# Changing a nanobody against an HTH LytTR-type domain

The target was an HTH LytTR-type domain-containing protein from Flavobacteriaceae, possibly represented here by a single domain.

Target sequence: MTISGKNKSETLKIFESDFVFAKAQQNYVDVYYKTEIGIEQKTFRNTLSNIMKQLPKAWQVHRSYLVNLDYLTSLEGNARKRFMRISETEETIPISQVYYEALHKRLSN

The binder was a nanobody of 121 residues, numbered sequentially along the chain rather than by an antibody scheme.

Starting sequence: QVQLVESGGGLVQAGGSLRLSCAASGYIGDVSLFGWFRQAPGKEREGVAAMFRRSGVALYADSVKGRFTISRDKGKNTVYLQMDSLKPEDTATYYCAAFRVYYGRITPDHWGQGTQVTVSS

Predicted structure:
């Protein structure tokens, strides 16, 4: 698959399974993906919403985070502060209550 | 295409236990989660437990938390639901489902045939 920013010269070509997570910062989105040497990152000028439309495996867990749930290793915390851990990195990804409840609702109905 | 077959249902007295099995066959490489659902007569189907295929992380409905445990066998495509401290209100047909994530949607796109669980008082 190909991921692009608003500048069409900003492109990344990876397999769907190589996407790990994405993080929005201001007007940019950092996309983290697996390579033979580990996890790499590419930054795109775009919105999280537009990047999500280019990522078949993306699930939104926070207003600023998309995750490939196939990399999930644990869900931790409580109603005040939830986060997930993912494989290949020690970074934790926050899960907002709104998105946690949306996931639960999808799995309960 | 994945195929799911449930087994292990039956009749049990309140306070008893049952273990349901869901054998998955076919291609499961793009299945993100397996789930257990149940439906009692005259009621809507409800989710009971779910498990992420790769990690084994589990989620539970509040009504069964602490009593039911979802698990899987190591290296096999069989998912289990251990049901302890069963109550008459757990009486239902139990279904296994496979879920895929696709462009921000989680949808069950395959279901088993169901197995009956009846809990007598």

The site spanned helices, strands and loops of the target. It included the stretch from K53 to W59, the segment from L69 to L75, and the C-terminal region around L103 and L107. All structures and effects described here came from computational prediction and assessment of the interface, not from measurement. Each design was compared with the template, meaning the best design up to that point.

## Design 1: V101L/Y102D

After V101L/Y102D, the binder was predicted to bind far more loosely. In the template's CDR3, V101 lay at the fringe of target P56, K57, A58 and L69, while Y102 rested against target P56. The variant could not be placed reliably, so contacts offered no explanation, and neither change could be blamed alone. The pair was dropped.

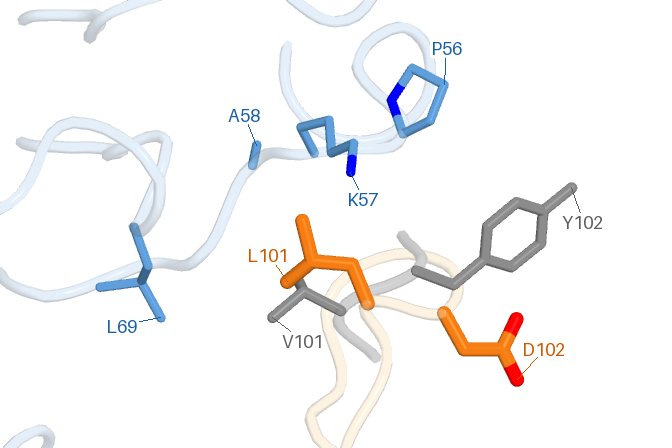
V101L/Y102D is laid onto the template's pose beside target P56, K57, A58 and L69, with old side chains gray, new ones orange and target residues blue. In every panel, a dashed line is a polar contact in that particular model; a bond that most other predictions lack is treated as absent in the text.

## Design 2: Y102F

For Y102F, the computed verdict was neutral. Removing the hydroxyl left this CDR3 ring only grazing target P56, which suggested that neither the hydroxyl nor close packing there mattered much. The template kept its tyrosine.

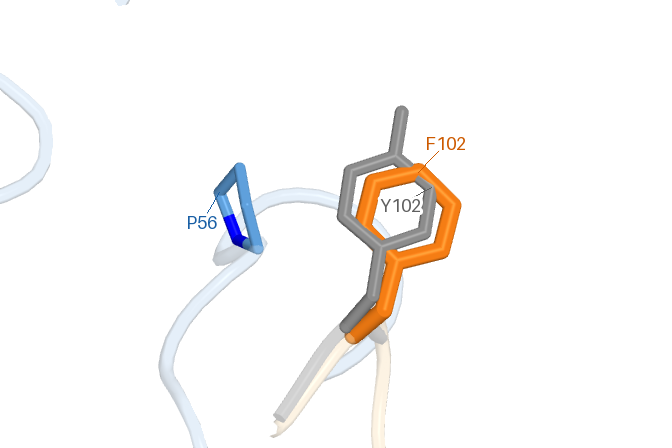
Y102F is shown beside target P56.

## Design 3: L33F

With L33F, the binder was predicted to underperform the template. The CDR1 leucine had packed against target L107. A larger, rigid ring may have been hard to accommodate, but no dependable pose emerged to support that inference. The change was discarded.

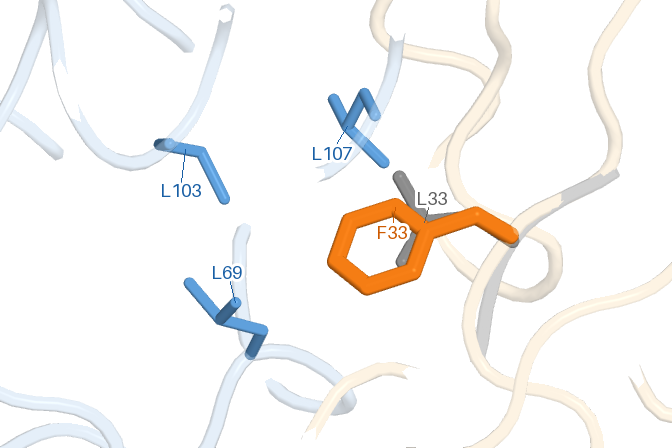
L33F is shown with target L69, L103 and L107.

## Design 4: R54L

The change R54L made no real difference to predicted binding. Arginine and leucine both lay against target D70 from this CDR2 position, so the positive charge apparently offered little net advantage despite its acidic neighbor. R54 stayed.

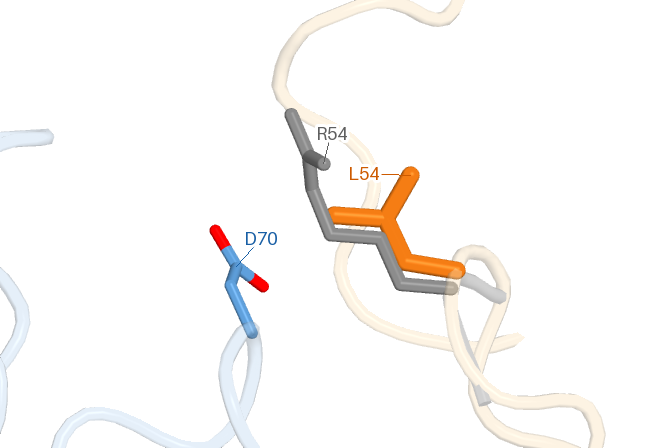
R54L is shown next to target D70.

## Design 5: S32L

After S32L, the binder was expected to bind more tightly. The small, polar CDR1 serine had only brushed target D70, whereas leucine packed against target L69, plausibly shielding nonpolar surface from water.

Elsewhere, binder V101 and Y103 gained packing with target K57 and Q54, respectively, while binder S55 and V57 lost it with target T73 and S74. This design became the template.

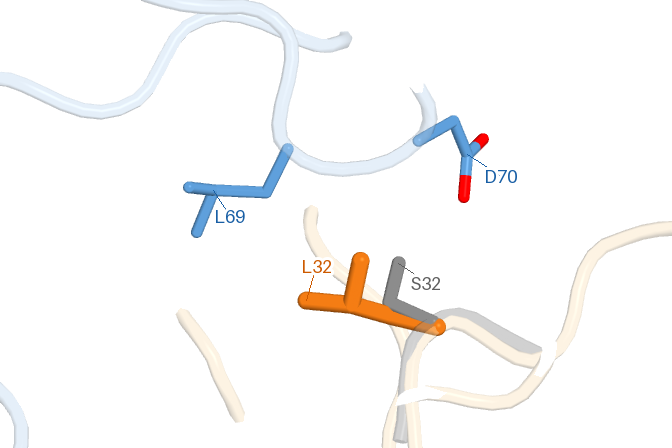
S32L is shown with target L69 and D70.

## Design 6: V101L

For V101L, the computed verdict was a gain. Valine had packed against target K57, and the longer leucine kept that contact while reaching target W59, whose indole ring offers a broad surface for an aliphatic side chain. A backbone hydrogen bond also appeared from binder G104 to target R106, although binder Y103 lost its packing with target Q54.

V101L was carried forward. Its benefit here hinted that it had not been the main problem in design 1, though the template had since changed.

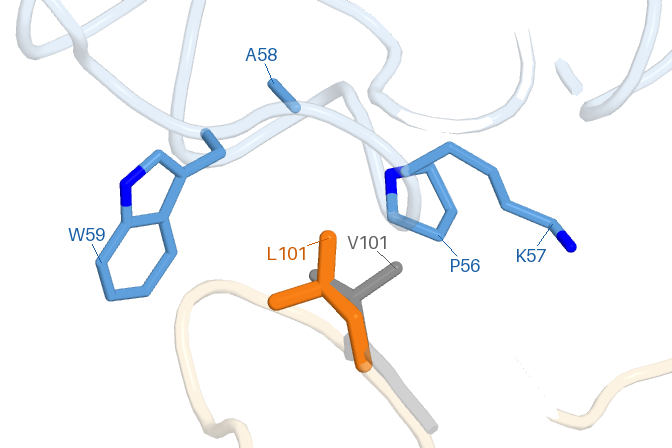
V101L is shown among target P56, K57, A58 and W59.

## Design 7: I106T

With I106T, the binder was predicted to fall far short of the template. Both side chains packed against target W59 from CDR3, so the contacts alone did not explain the loss. Threonine is smaller and more polar, and may have covered the ring less effectively. I106 was retained.

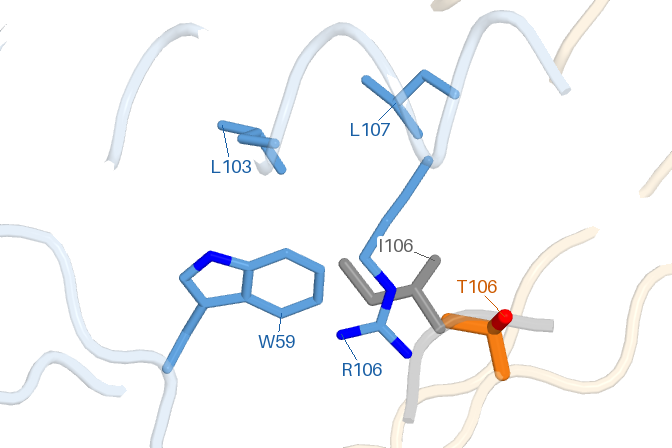
I106T is shown with target W59, L103, R106 and L107.

## Design 8: L32W

The change L32W greatly hurt predicted binding. Tryptophan preserved leucine's contact with target L69 and extended to target W59 and L103, while binder Y103 regained target Q54. These added contacts did not account for the result. One possibility was that the bulky ring fitted only at the cost of strain, since touching more residues need not mean fitting better. L32 stayed.

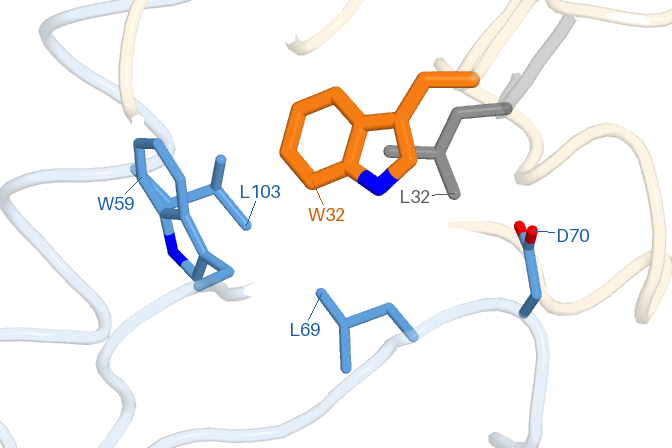
L32W is shown with target W59, L69, D70 and L103.

## Design 9: Y102D

After Y102D, the binder was predicted to bind more loosely. Aspartate scarcely reached target P56, against which tyrosine had packed. Phenylalanine had loosened the same contact without penalty in design 2, so the likelier cause was the missing ring or the new negative charge, perhaps repelled by target E16. The change was rejected.

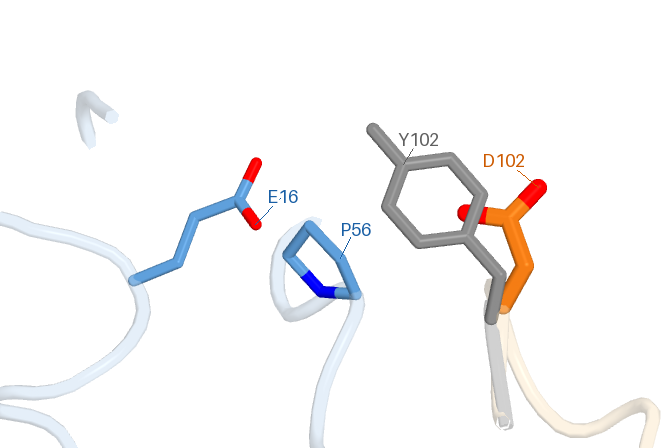
Y102D is shown with target E16 and P56.

## Design 10: L33A/R105Q

For L33A/R105Q, the computed verdict was a gain. In CDR1, alanine gave up most of leucine's contact with target L107. In CDR3, glutamine only skimmed target R106, as arginine had.

Beyond the changed positions, binder F52 gained packing with target L103 and L107. A backbone-to-backbone hydrogen bond between binder G47 and target S108, seen in the starting design, also reappeared. Binder F37 lost its packing with target L107, and binder G104 its hydrogen bond to target R106.

A smaller residue at binder position 33 may have let F52 settle against the target, consistent with the loss from L33F. Neither change was tested alone, however, so the credit belonged to the pair. Both entered the template.

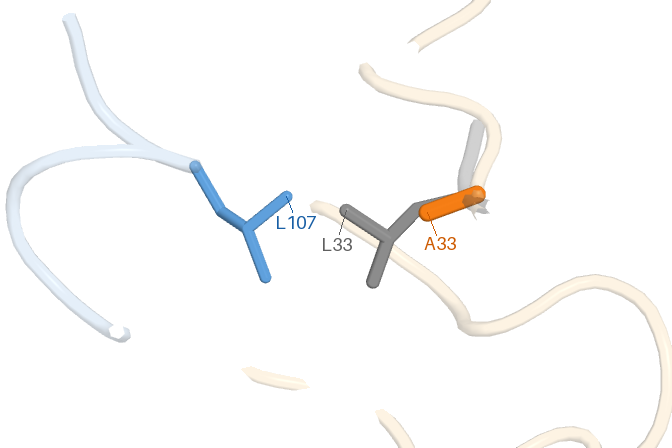
L33A is shown beside target L107.

## Design 11: F52I

With F52I, the binder was predicted to perform far below the template. The CDR2 phenylalanine had packed across target L69, L72, L103 and L107, whereas isoleucine made only glancing contact with L69 and L107. Binder A50 gained packing with target L107, but the binder's G47 hydrogen bond disappeared, as did packing from binder S55 and L101 to target T73 and K57.

Hydrophobicity alone seemed insufficient, and this leucine cluster probably needed the reach and flat face of a ring. F52 was kept.

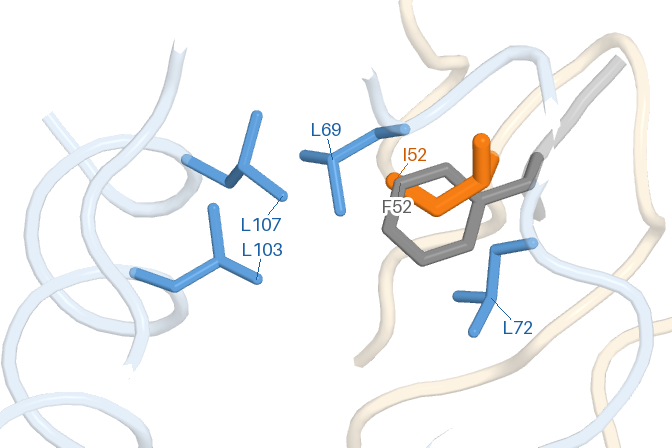
F52I is shown with target L69, L72, L103 and L107.

## Design 12: L32K

The change L32K severely weakened predicted binding. Lysine hardly met target L69, leucine's packing partner, and the pose shifted. Binder R54 formed a salt bridge with target D70, and binder F52 and L59 gained target W59 and L103, respectively. Meanwhile, binder F52, G47 and F37 lost their respective contacts with target L107, S108 and N109.

A charged group was probably ill suited to this nonpolar spot. Together, serine, tryptophan and lysine suggested that binder position 32 favored a medium-sized hydrophobic residue, and leucine remained.

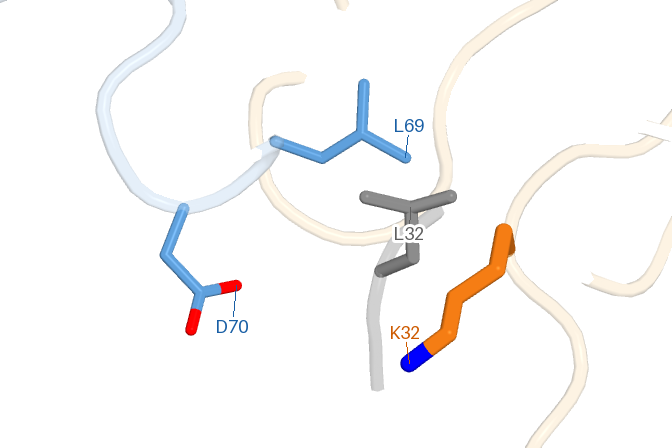
L32K is shown with target L69 and D70.

## Design 13: Y103Q

After Y103Q, the binder was expected to bind more loosely. The CDR3 tyrosine had packed against target K53, L55 and P56, with a backbone-to-backbone hydrogen bond to P56. Glutamine kept only that bond, suggesting that the ring's packing had value of its own. Binder R54 also lost a hydrogen bond to the backbone of target D70, and binder S55 its packing with target T73. The template was unchanged.

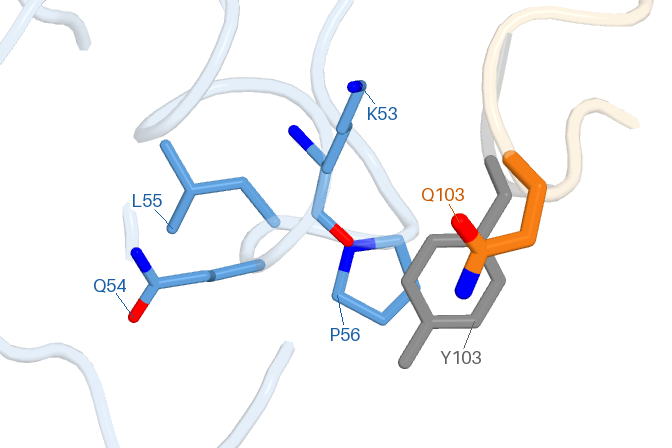
Y103Q is shown with target K53, Q54, L55 and P56.

## Design 14: Y103R

For Y103R, the computed verdict was a loss. Arginine preserved both the backbone bond and the packing with target P56, but not tyrosine's contacts with target K53 and L55. A long, flexible, charged side chain seemed a poor substitute for the ring, and Y103 stayed.

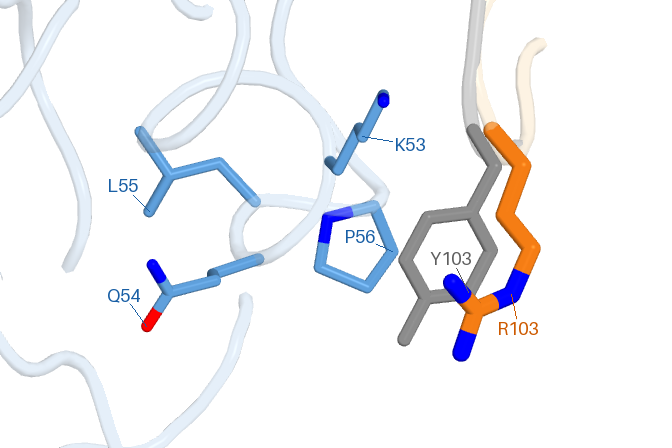
Y103R is shown alongside target K53, Q54, L55 and P56.

## Design 15: Y103W/G104L

With Y103W/G104L, the binder was predicted to underperform the template. Tryptophan kept the backbone bond and the packing with target L55 and P56, but exchanged target K53 for Q54. Glycine had lightly touched target A58 and W59, whereas leucine packed against target M52. Binder Y102 gained packing and a hydrogen bond with target E16, while binder F52 lost target L103.

The loss could not be assigned to either CDR3 change alone, and neither was kept.

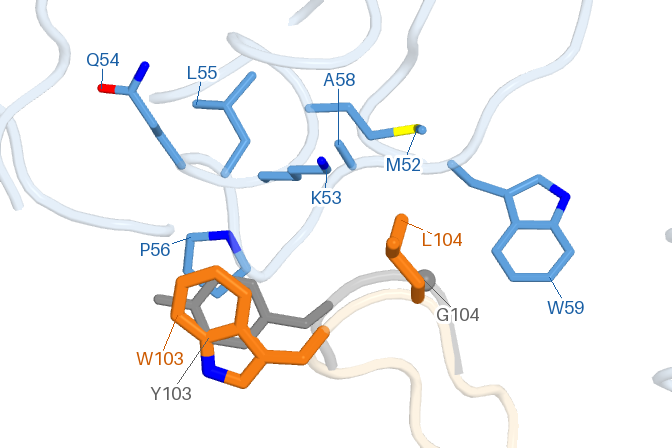
Y103W/G104L is shown with target M52 through P56, A58 and W59.

## Design 16: G104V

The change G104V greatly hurt predicted binding. Valine packed against target M52 in place of glycine's faint contacts with target A58 and W59, and binder S55 lost target T73. These differences did not readily explain so large a drop. Glycine permits backbone shapes that are costly for other residues, especially beta-branched valine, so CDR3 may have depended on that freedom. Design 15 was consistent with this reading. G104 was retained.

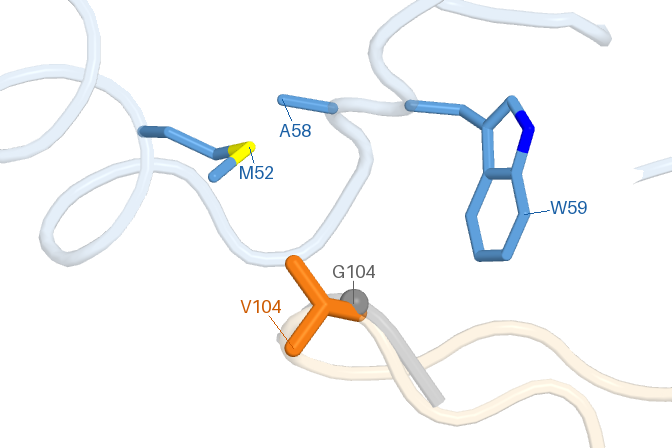
G104V is shown with target M52, A58 and W59.

## The resulting binder

Design 10 was the best overall, carrying S32L/L33A/V101L/R105Q. It was predicted to bind far better than the starting nanobody, and its interface was modelled with confidence.

Final sequence: QVQLVESGGGLVQAGGSLRLSCAASGYIGDVLAFGWFRQAPGKEREGVAAMFRRSGVALYADSVKGRFTISRDKGKNTVYLQMDSLKPEDTATYYCAAFRLYYGQITPDHWGQGTQVTVSS

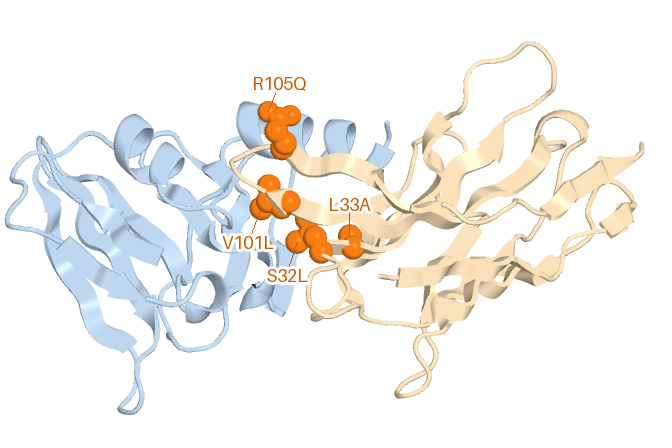
The whole final complex is shown with the target pale blue, the binder pale orange and the side chains of S32L/L33A/V101L/R105Q as orange spheres.

## What the target wanted from a binder

The predictions favored well-fitted nonpolar packing. Binder F52 spread an aromatic ring across target L69, L72, L103 and L107, supported by a medium-sized aliphatic residue, binder L32, on target L69. Target W59 was best served by aliphatic binder residues L101 and I106. Along target K53, L55 and P56, the predictions favored tyrosine at binder position 103, flanked by an aromatic residue at 102 and glycine at 104. Binder framework residues G47 and Y60 added backbone hydrogen bonds to target S108 and H104.

Binder A33 and Q105 were favored as a pair, and position 54 tolerated leucine as well as arginine. The binder changes to avoid, by these predictions, were lysine or great bulk at 32, a ring at 33, loss of the ring at 52 or 103, aspartate at 102, a branched side chain at 104, and a smaller, polar residue at 106.